Q: The target is a dTTP/UTP pyrophosphatase from Planctomycetota: MRRLVLASASPRRRQLLAQLGCPFDVAVPEADEQLDASVSPRELAQRLARLKAESVAKTFPDALILGADTLVATGGELIGKPADRQDAVRILSRLSGTRHRVITGICILDAASGQTWQDAEETWVTMRPMSRAEIEAYVDSGEAMGKAGAYAIQETGDRYVEKVEGSFSNVVGLPLELLARMLKPLL

The starting minibinder is: SELELIEKIKKFHQEVFLAVMEELKILSKKDAALAFRLRKKAHKIFESFLNSINAVEKFLKEEEKKKQ

Modelled complex:
């Protein structure tokens, strides 16, 4: 049985991966990189996921390393993590009442061989209109910081999400359906 | 062994969990409100089952240590 290492600082991804019931270790990846609008969101998410897996592979040379990266896109624009409180309010105001994409790239890296398997999951989220007061209260709760799109969805749902078309676990942070298909032949 | 049986049960849980999640993904494109409600119920059920399996595994490992 191969050792599996999740290269992520995200408690949500750890919790999601645990639902698959297979054993794994967690390591914090070094790579954090700029958004690059010159490639598609799908391609960028996969590239960033790979960088995260590669940064951990040096520490675990006999493991399968799982990297993931989540992007939010509306229209032709990528929505990154908020820089500060005001940016979080701006981002949520932009996404409030809209239908937008959540794209997570996955990279599984065999640290011993250097072989990789990469794919991405795309899910459409419709957010109900939020009042300015609701946005500010959400941002002041601290939930918005550190997340692309400035919002978190709880695994049981979120009061501000109207629809999810696709993988719900993807919106939380890790597309379990895709990930399980990728892991099945490797474990 | 009892630990081997636990491993089989974990694999079965994974298979059923993923099948349900895949069906909910499909349903979410046809009836998002229903899929959302069913996902909440399914999430609680599978989380509880996995927690129970893990608790039994922990107990079995601790009993093995007592036998030395």
């Amino acid at each position: 049985m191969r050792r599996l290492v999740l290269a992520s600082a995200s408690p949500r991804r750890r919790q999601l991966l645990a639902q698959l019931g297979c054993p794994f270790d967690v390591a914090v990846p070094e790579a954090d990189e700029q958004l690059d609008a010159s490639v598609s969101p799908r391609e960028l998410a996969q590239r960033l996921a790979r960088l995260k897996a590669e940064s951990v592979a040096k520490t675990f040379p006999d493991a399968l390393i799982l990297g993931a990266d989540t992007l939010v896109a509306t229209g032709g624009e990528l929505i990154g993590k908020p820089a500060d409180r005001q940016d979080a309010v701006r981002i949520l105001s932009r996404l409030s009442g809209t239908r937008h994409r959540v794209i997570t790239g996955i990279c599984i890296l065999d640290a011993a061989s250097g072989q990789t398997w990469q794919d991405a999951e795309e899910t459409w989220v419709t957010m109900r209109p939020m009042s300015r007061a609701e946005i500010e209260a959400y941002v002041d709760s601290g939930e918005a910081m550190g997340k692309a799109g400035a919002y978190a969805i709880q695994e049981t749902g979120d009061r501000y999400v109207e629809k999810v078309e696709g993988s719900f676990s993807n919106v939380v942070g890790l597309p379990l359906e895709l990930l399980a298909r990728m892991l099945k032949p490797l474990l | 062994s009892e630990l081997e049986l636990i491993e089989k049960i974990k694999k079965f849980h994974q298979e059923v969990f993923l099948a349900v999640m895949e069906e909910l993904k499909i349903l979410s494109k046809k009836d998002a409100a229903l899929a959302f409600r069913l996902r909440k119920k399914a999430h609680k059920i599978f989380e509880s089952f996995l927690n129970s399996i893990n608790a039994v595994e922990k107990f079995l490992k601790e009993e093995e240590k007592k036998k030395q």

A: The structures, and whether a replacement strengthens, weakens or preserves binding, are computed rather than measured.

Q: Does a candidate with M21F and F36Y retain, exceed or fall short of the binding of this starting baseline?

A: It is predicted to fall short. M21 on the binder's first helix lies against target E177, and F36 on the second against target F168. The candidate has no reliable placement, so contacts cannot explain the loss.

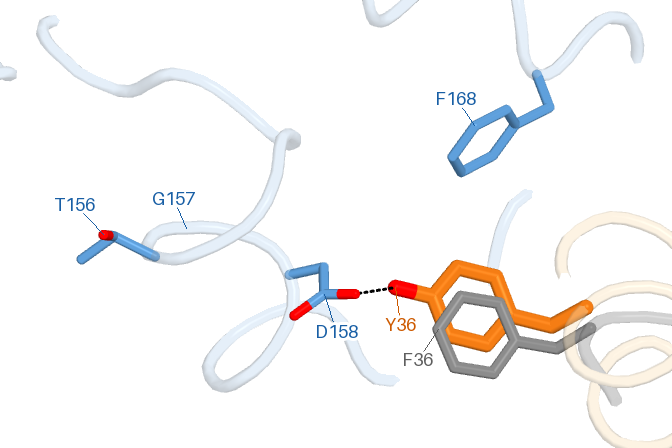
F36Y near target D158 and F168, with the old side chain gray, the new one orange and target residues blue. These views use one predicted model apiece and draw its polar contacts as dashes; the text follows the consensus of the predictions, so the two can differ.

Q: So if I introduce F36N and K40I, does binding go down?

A: Yes, predicted binding drops sharply. K40, also on helix 2, has no stable contact to lose, while a small polar asparagine may poorly replace the ring against target F168. That is only an inference, since the new pose is uncertain.

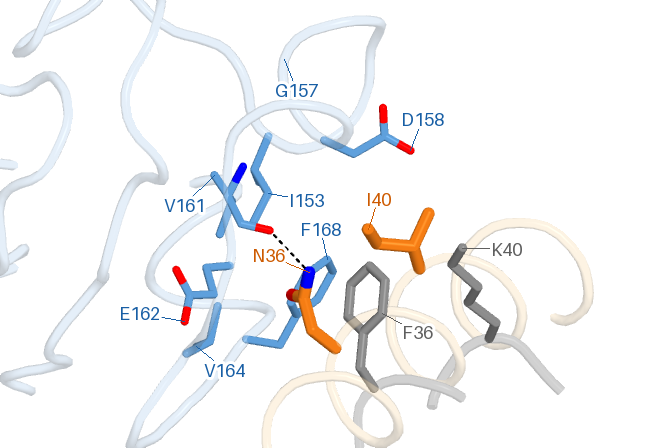
F36N and K40I near target D158, V164 and F168.

Q: Is F36Y with R39M deleterious to binding?

A: No, it is predicted to be highly advantageous, and becomes the baseline. Both old side chains touch only target F168. Y36 adds target I153 and V161 through V164, and hydrogen-bonds to the D158 backbone. M39 meets target V164 and F168, a greasy patch that plausibly suits methionine better than charged arginine, though neither replacement can be credited alone.

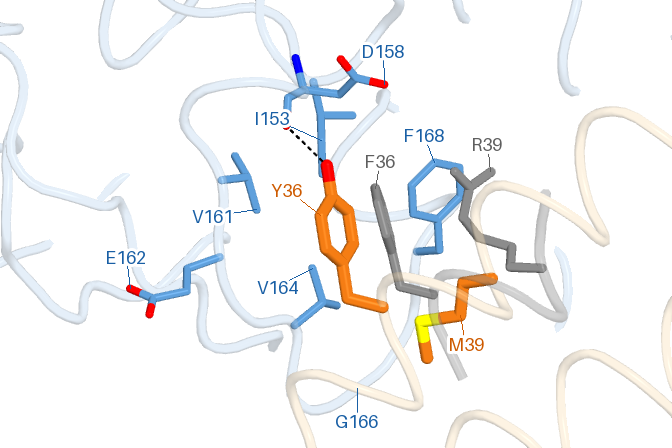
F36Y and R39M near target I153, D158, V164 and F168.

Q: Does the Q14A, M21F candidate match, exceed or trail this baseline?

A: It exceeds it in predicted binding, and both replacements carry forward. On helix 1, alanine keeps glutamine's contact with target L20, while position 21 switches from target E177 to F168, plausibly a better partner for a nonpolar side chain. M21F and F36Y lose as a pair on the starting design, so context seems to matter.

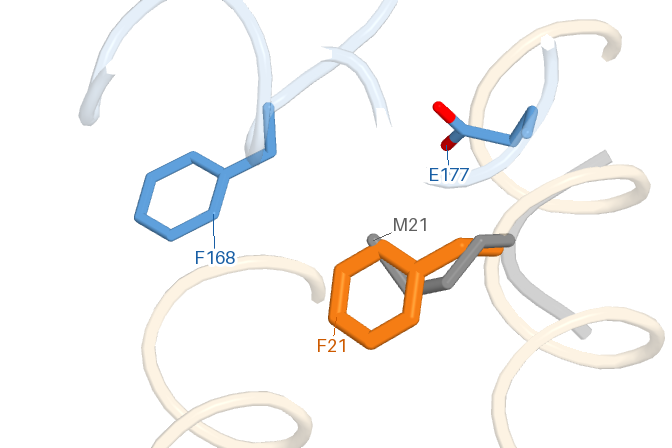
M21F near target F168 and E177.

Q: If I introduce A33K and H43F, does binding go down?

A: No, it is predicted to hold steady, and the baseline stays. On helix 2, either residue at 33 only grazes target E162 and K163. F43 keeps histidine's contact with target F168 and trades a hydrogen bond to Q154 for packing against L16, perhaps an even exchange.

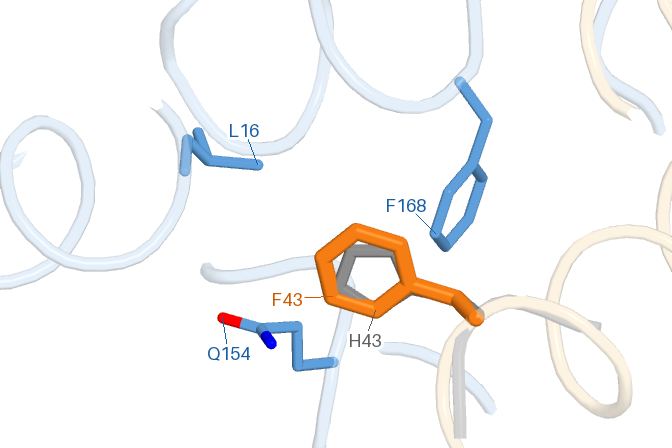
H43F near target L16, Q154 and F168.

Q: Is A32P with E47N deleterious?

A: No, it is computed to be neutral, and is not kept. On helix 2, proline preserves alanine's contacts with target K163 and E165 and adds a backbone hydrogen bond with V164. Position 47, still polar, moves its hydrogen bond from target Q154 to Q19.

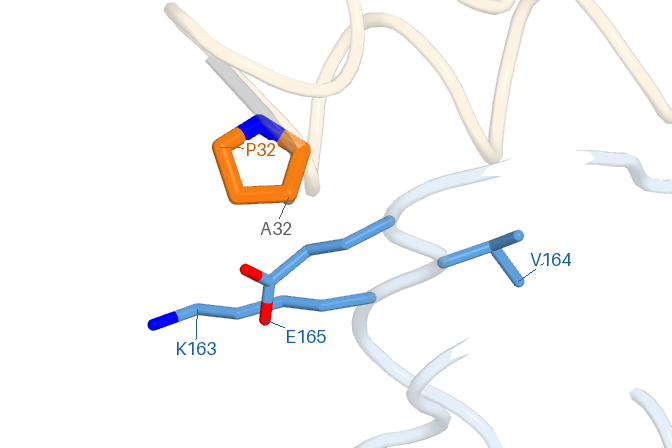
A32P near target K163, V164 and E165.

Q: With E22Y and Y36I, is binding retained, raised or lowered?

A: The prediction is lower, so the baseline stands. E22 on helix 1 touches target E177 and forms a salt bridge with R181, whereas uncharged tyrosine finds no lasting partner. The smaller I36 loses target I153, E162 and F168 and the bond to D158. Either loss could matter, despite a new salt bridge from binder K40 to target D158.

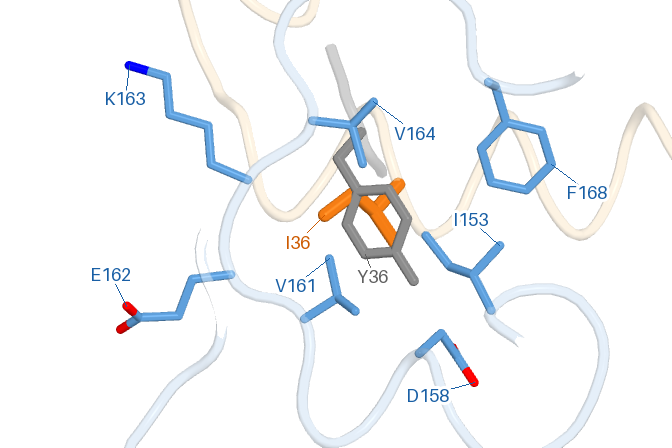
Y36I near target I153, V161, V164 and F168.

Q: So if I introduce F17Y and A33K, does binding drop?

A: No, modelled binding holds steady, and neither is adopted. Both rings at 17, on helix 1, rest against target Q19 and L176, so the hydroxyl seems to add little. K33 again just brushes target E162 and K163.

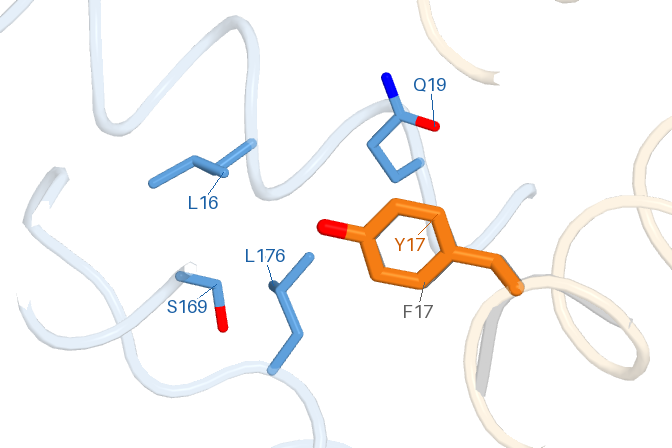
F17Y near target Q19 and L176.

Q: Is combining A32P and H43F harmful?

A: No, it is predicted to be neutral, leaving the baseline unchanged. P32 gains the backbone bond with target V164, and F43 swaps target Q154 for L16. New contacts need not improve a design.

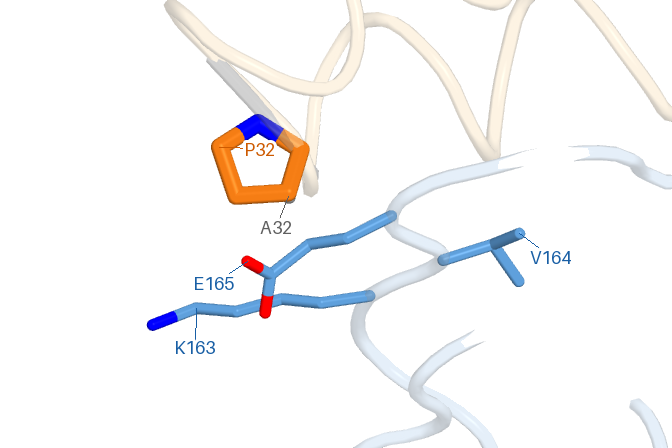
A32P beside target K163, V164 and E165.

Q: Does the F21L, M39Y candidate retain, exceed or fall short of baseline binding?

A: It falls short in the prediction and is set aside. L21 leaves target F168 for L176 and E177. The bulkier Y39 keeps target F168 but exchanges V164 for a hydrogen bond to Q154, and binder Y36 loses target E162 and K163. Together they may disturb the fit along the target's strand.

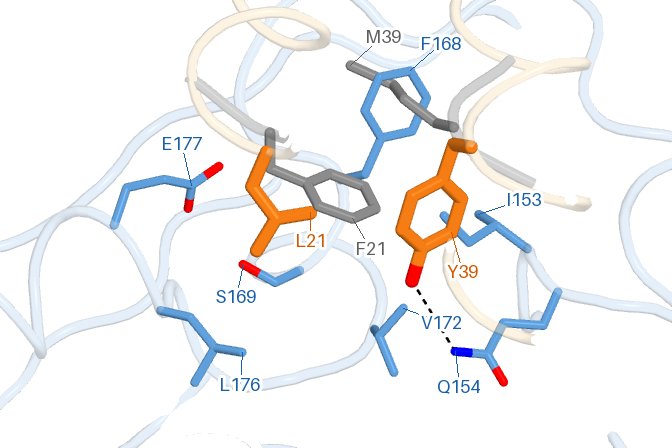
F21L and M39Y near target Q154, F168, L176 and E177.

Q: If I make H43F and F59Y, does binding go down?

A: No, it is expected to stay level, and the baseline remains. F43 again reaches target L16 in place of Q154, and position 59 on helix 2 has no consistent target contact with either ring.

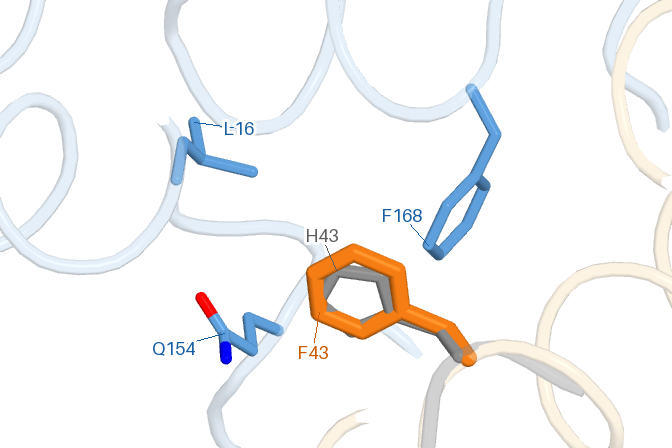
H43F beside target L16, Q154 and F168.

Q: Is F17Y with H43F deleterious?

A: No, the predicted effect is neutral, and neither is kept. Y17 holds target L176 but loses Q19, while F43 makes its usual trade. The contact between position 17 and target Q19 appears dispensable here.

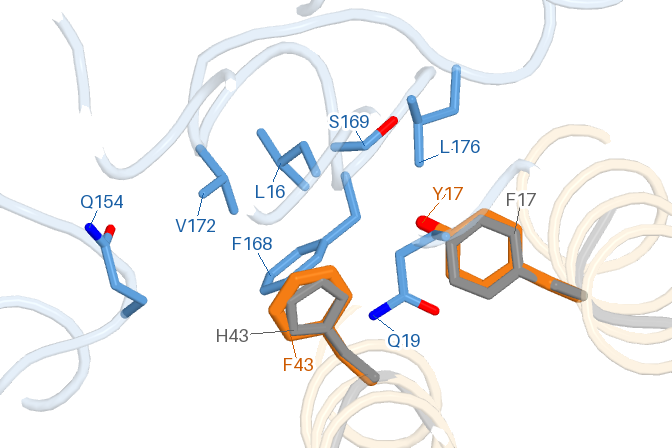
F17Y and H43F near target L16, Q19, F168 and L176.

Q: Does H43F with E47N match, exceed or trail the baseline?

A: It roughly matches it in computed binding, without displacing it. Both hydrogen bonds to target Q154 go. F43 lies against target L16, F168 and V172, and N47 bonds to target Q19, which may compensate.

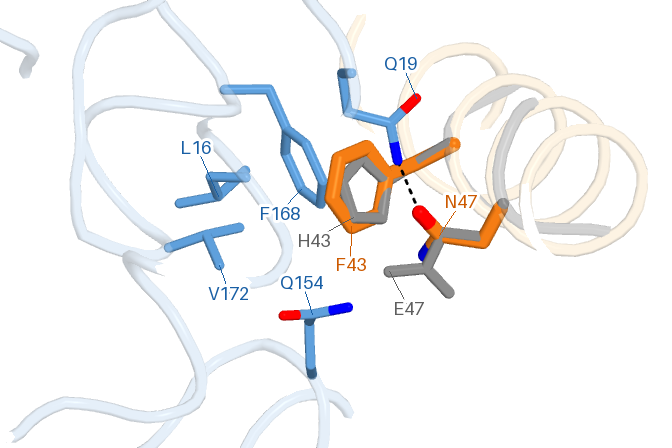
H43F and E47N near target L16, Q19, Q154 and V172.

Q: So if I introduce K25S and A32P, does binding fall?

A: No, predicted binding holds steady, as does the baseline. K25 on helix 1 touches target G166, S167 and E177 but sits near the like charge of R181. Serine sheds both the packing and that possible repulsion, and hydrogen-bonds to the target's G166 backbone. P32 again bonds to target V164.

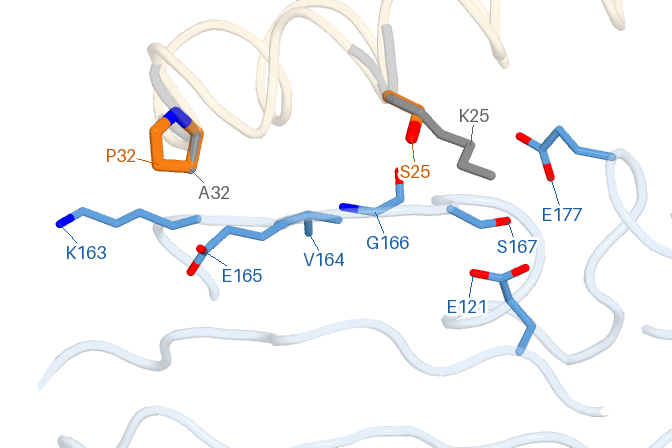
K25S and A32P near target V164, G166, S167 and E177.

Q: Are L18I and F21K deleterious?

A: Yes, severely so in the prediction, and they are discarded. L18 on helix 1 nestles against target L20, L176 and A180, and F21 against target F168. A charge and an altered branch point may suit these nonpolar surfaces poorly, but there is no dependable pose to show it.

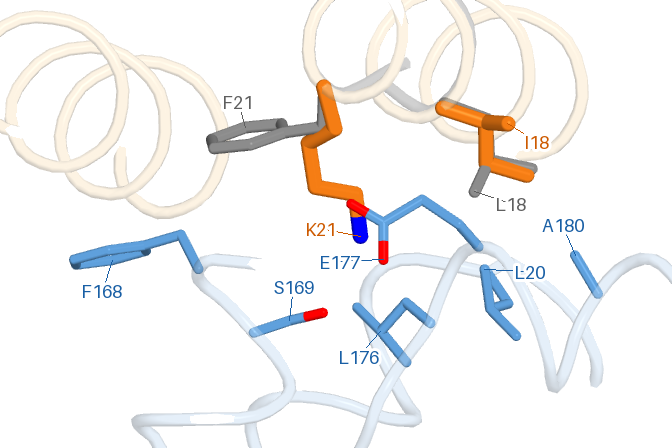
L18I and F21K laid onto the baseline's pose, near target L20, F168, L176 and A180.

Q: Does the A14L, E47H candidate retain, exceed or fall short of baseline binding?

A: It is predicted to fall far short, so the baseline stays. H47 loses glutamate's hydrogen bond to target Q154 and finds no substitute. L14 still touches target L20, but binder H13 loses target Q19 and binder L18 loses target L20. The larger leucine may crowd its neighbours away, though its effect is not isolated.

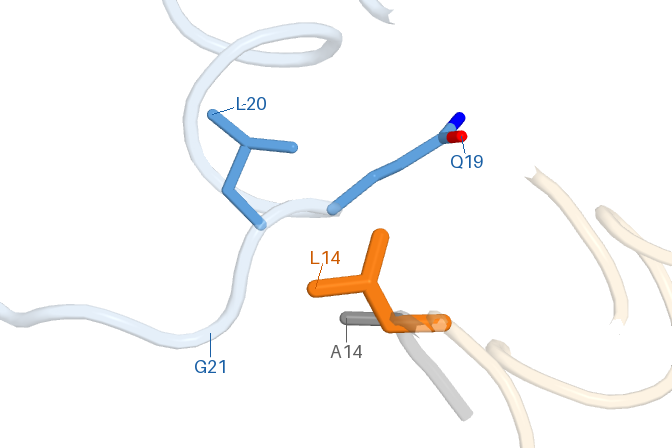
A14L near target Q19, L20 and G21.

Q: If I introduce F17M and Y36F, does binding go down?

A: No, modelled binding is about the same, and neither carries forward. M17 keeps target Q19 and L176. F36 loses the hydrogen bond to target D158 but keeps all of tyrosine's packing, suggesting that the ring matters more than the hydroxyl.

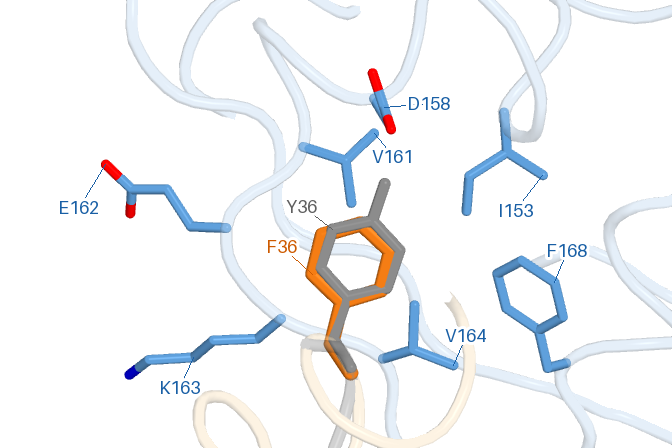
Y36F near target I153, D158, V164 and F168.

Q: Which design is best overall?

A: The one carrying Q14A, M21F, F36Y and R39M, which has a confidently modelled interface and is predicted to bind far better than the start: SELELIEKIKKFHAEVFLAVFEELKILSKKDAALAYRLMKKAHKIFESFLNSINAVEKFLKEEEKKKQ

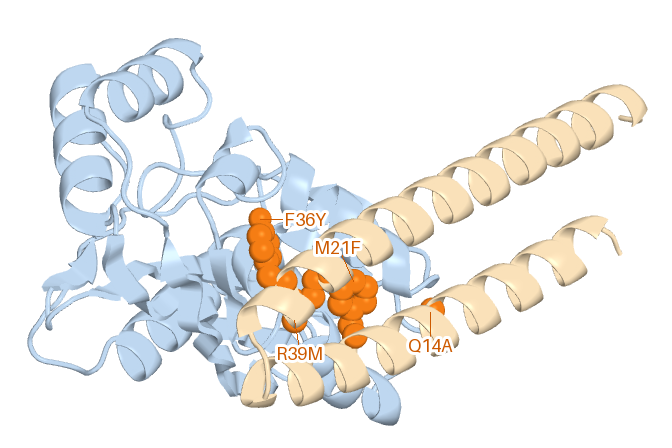
The whole complex, with the target pale blue, the binder pale orange and side chains that differ from the start as orange spheres.

Q: What does this target want from a binder?

A: The predictions favor nonpolar packing around target F168 and the nearby strand, supplied by phenylalanine at binder position 21, tyrosine or phenylalanine at 36, and methionine at 39. Against target Q19, L20 and L176, they favor a small residue at 14, a ring or methionine at 17, and leucine at 18. They also support keeping binder E22 opposite target R181, and a hydrogen-bonding glutamate or asparagine at 47. Binder positions 25, 32, 33, 43 and 59 tolerate the replacements tried.

Because replacements come in pairs, the warnings are tentative. The predictions disfavor lysine or leucine at 21, a nonaromatic residue at 36, tyrosine at 22 or 39, isoleucine at 18, histidine at 47 and a bulky leucine at 14.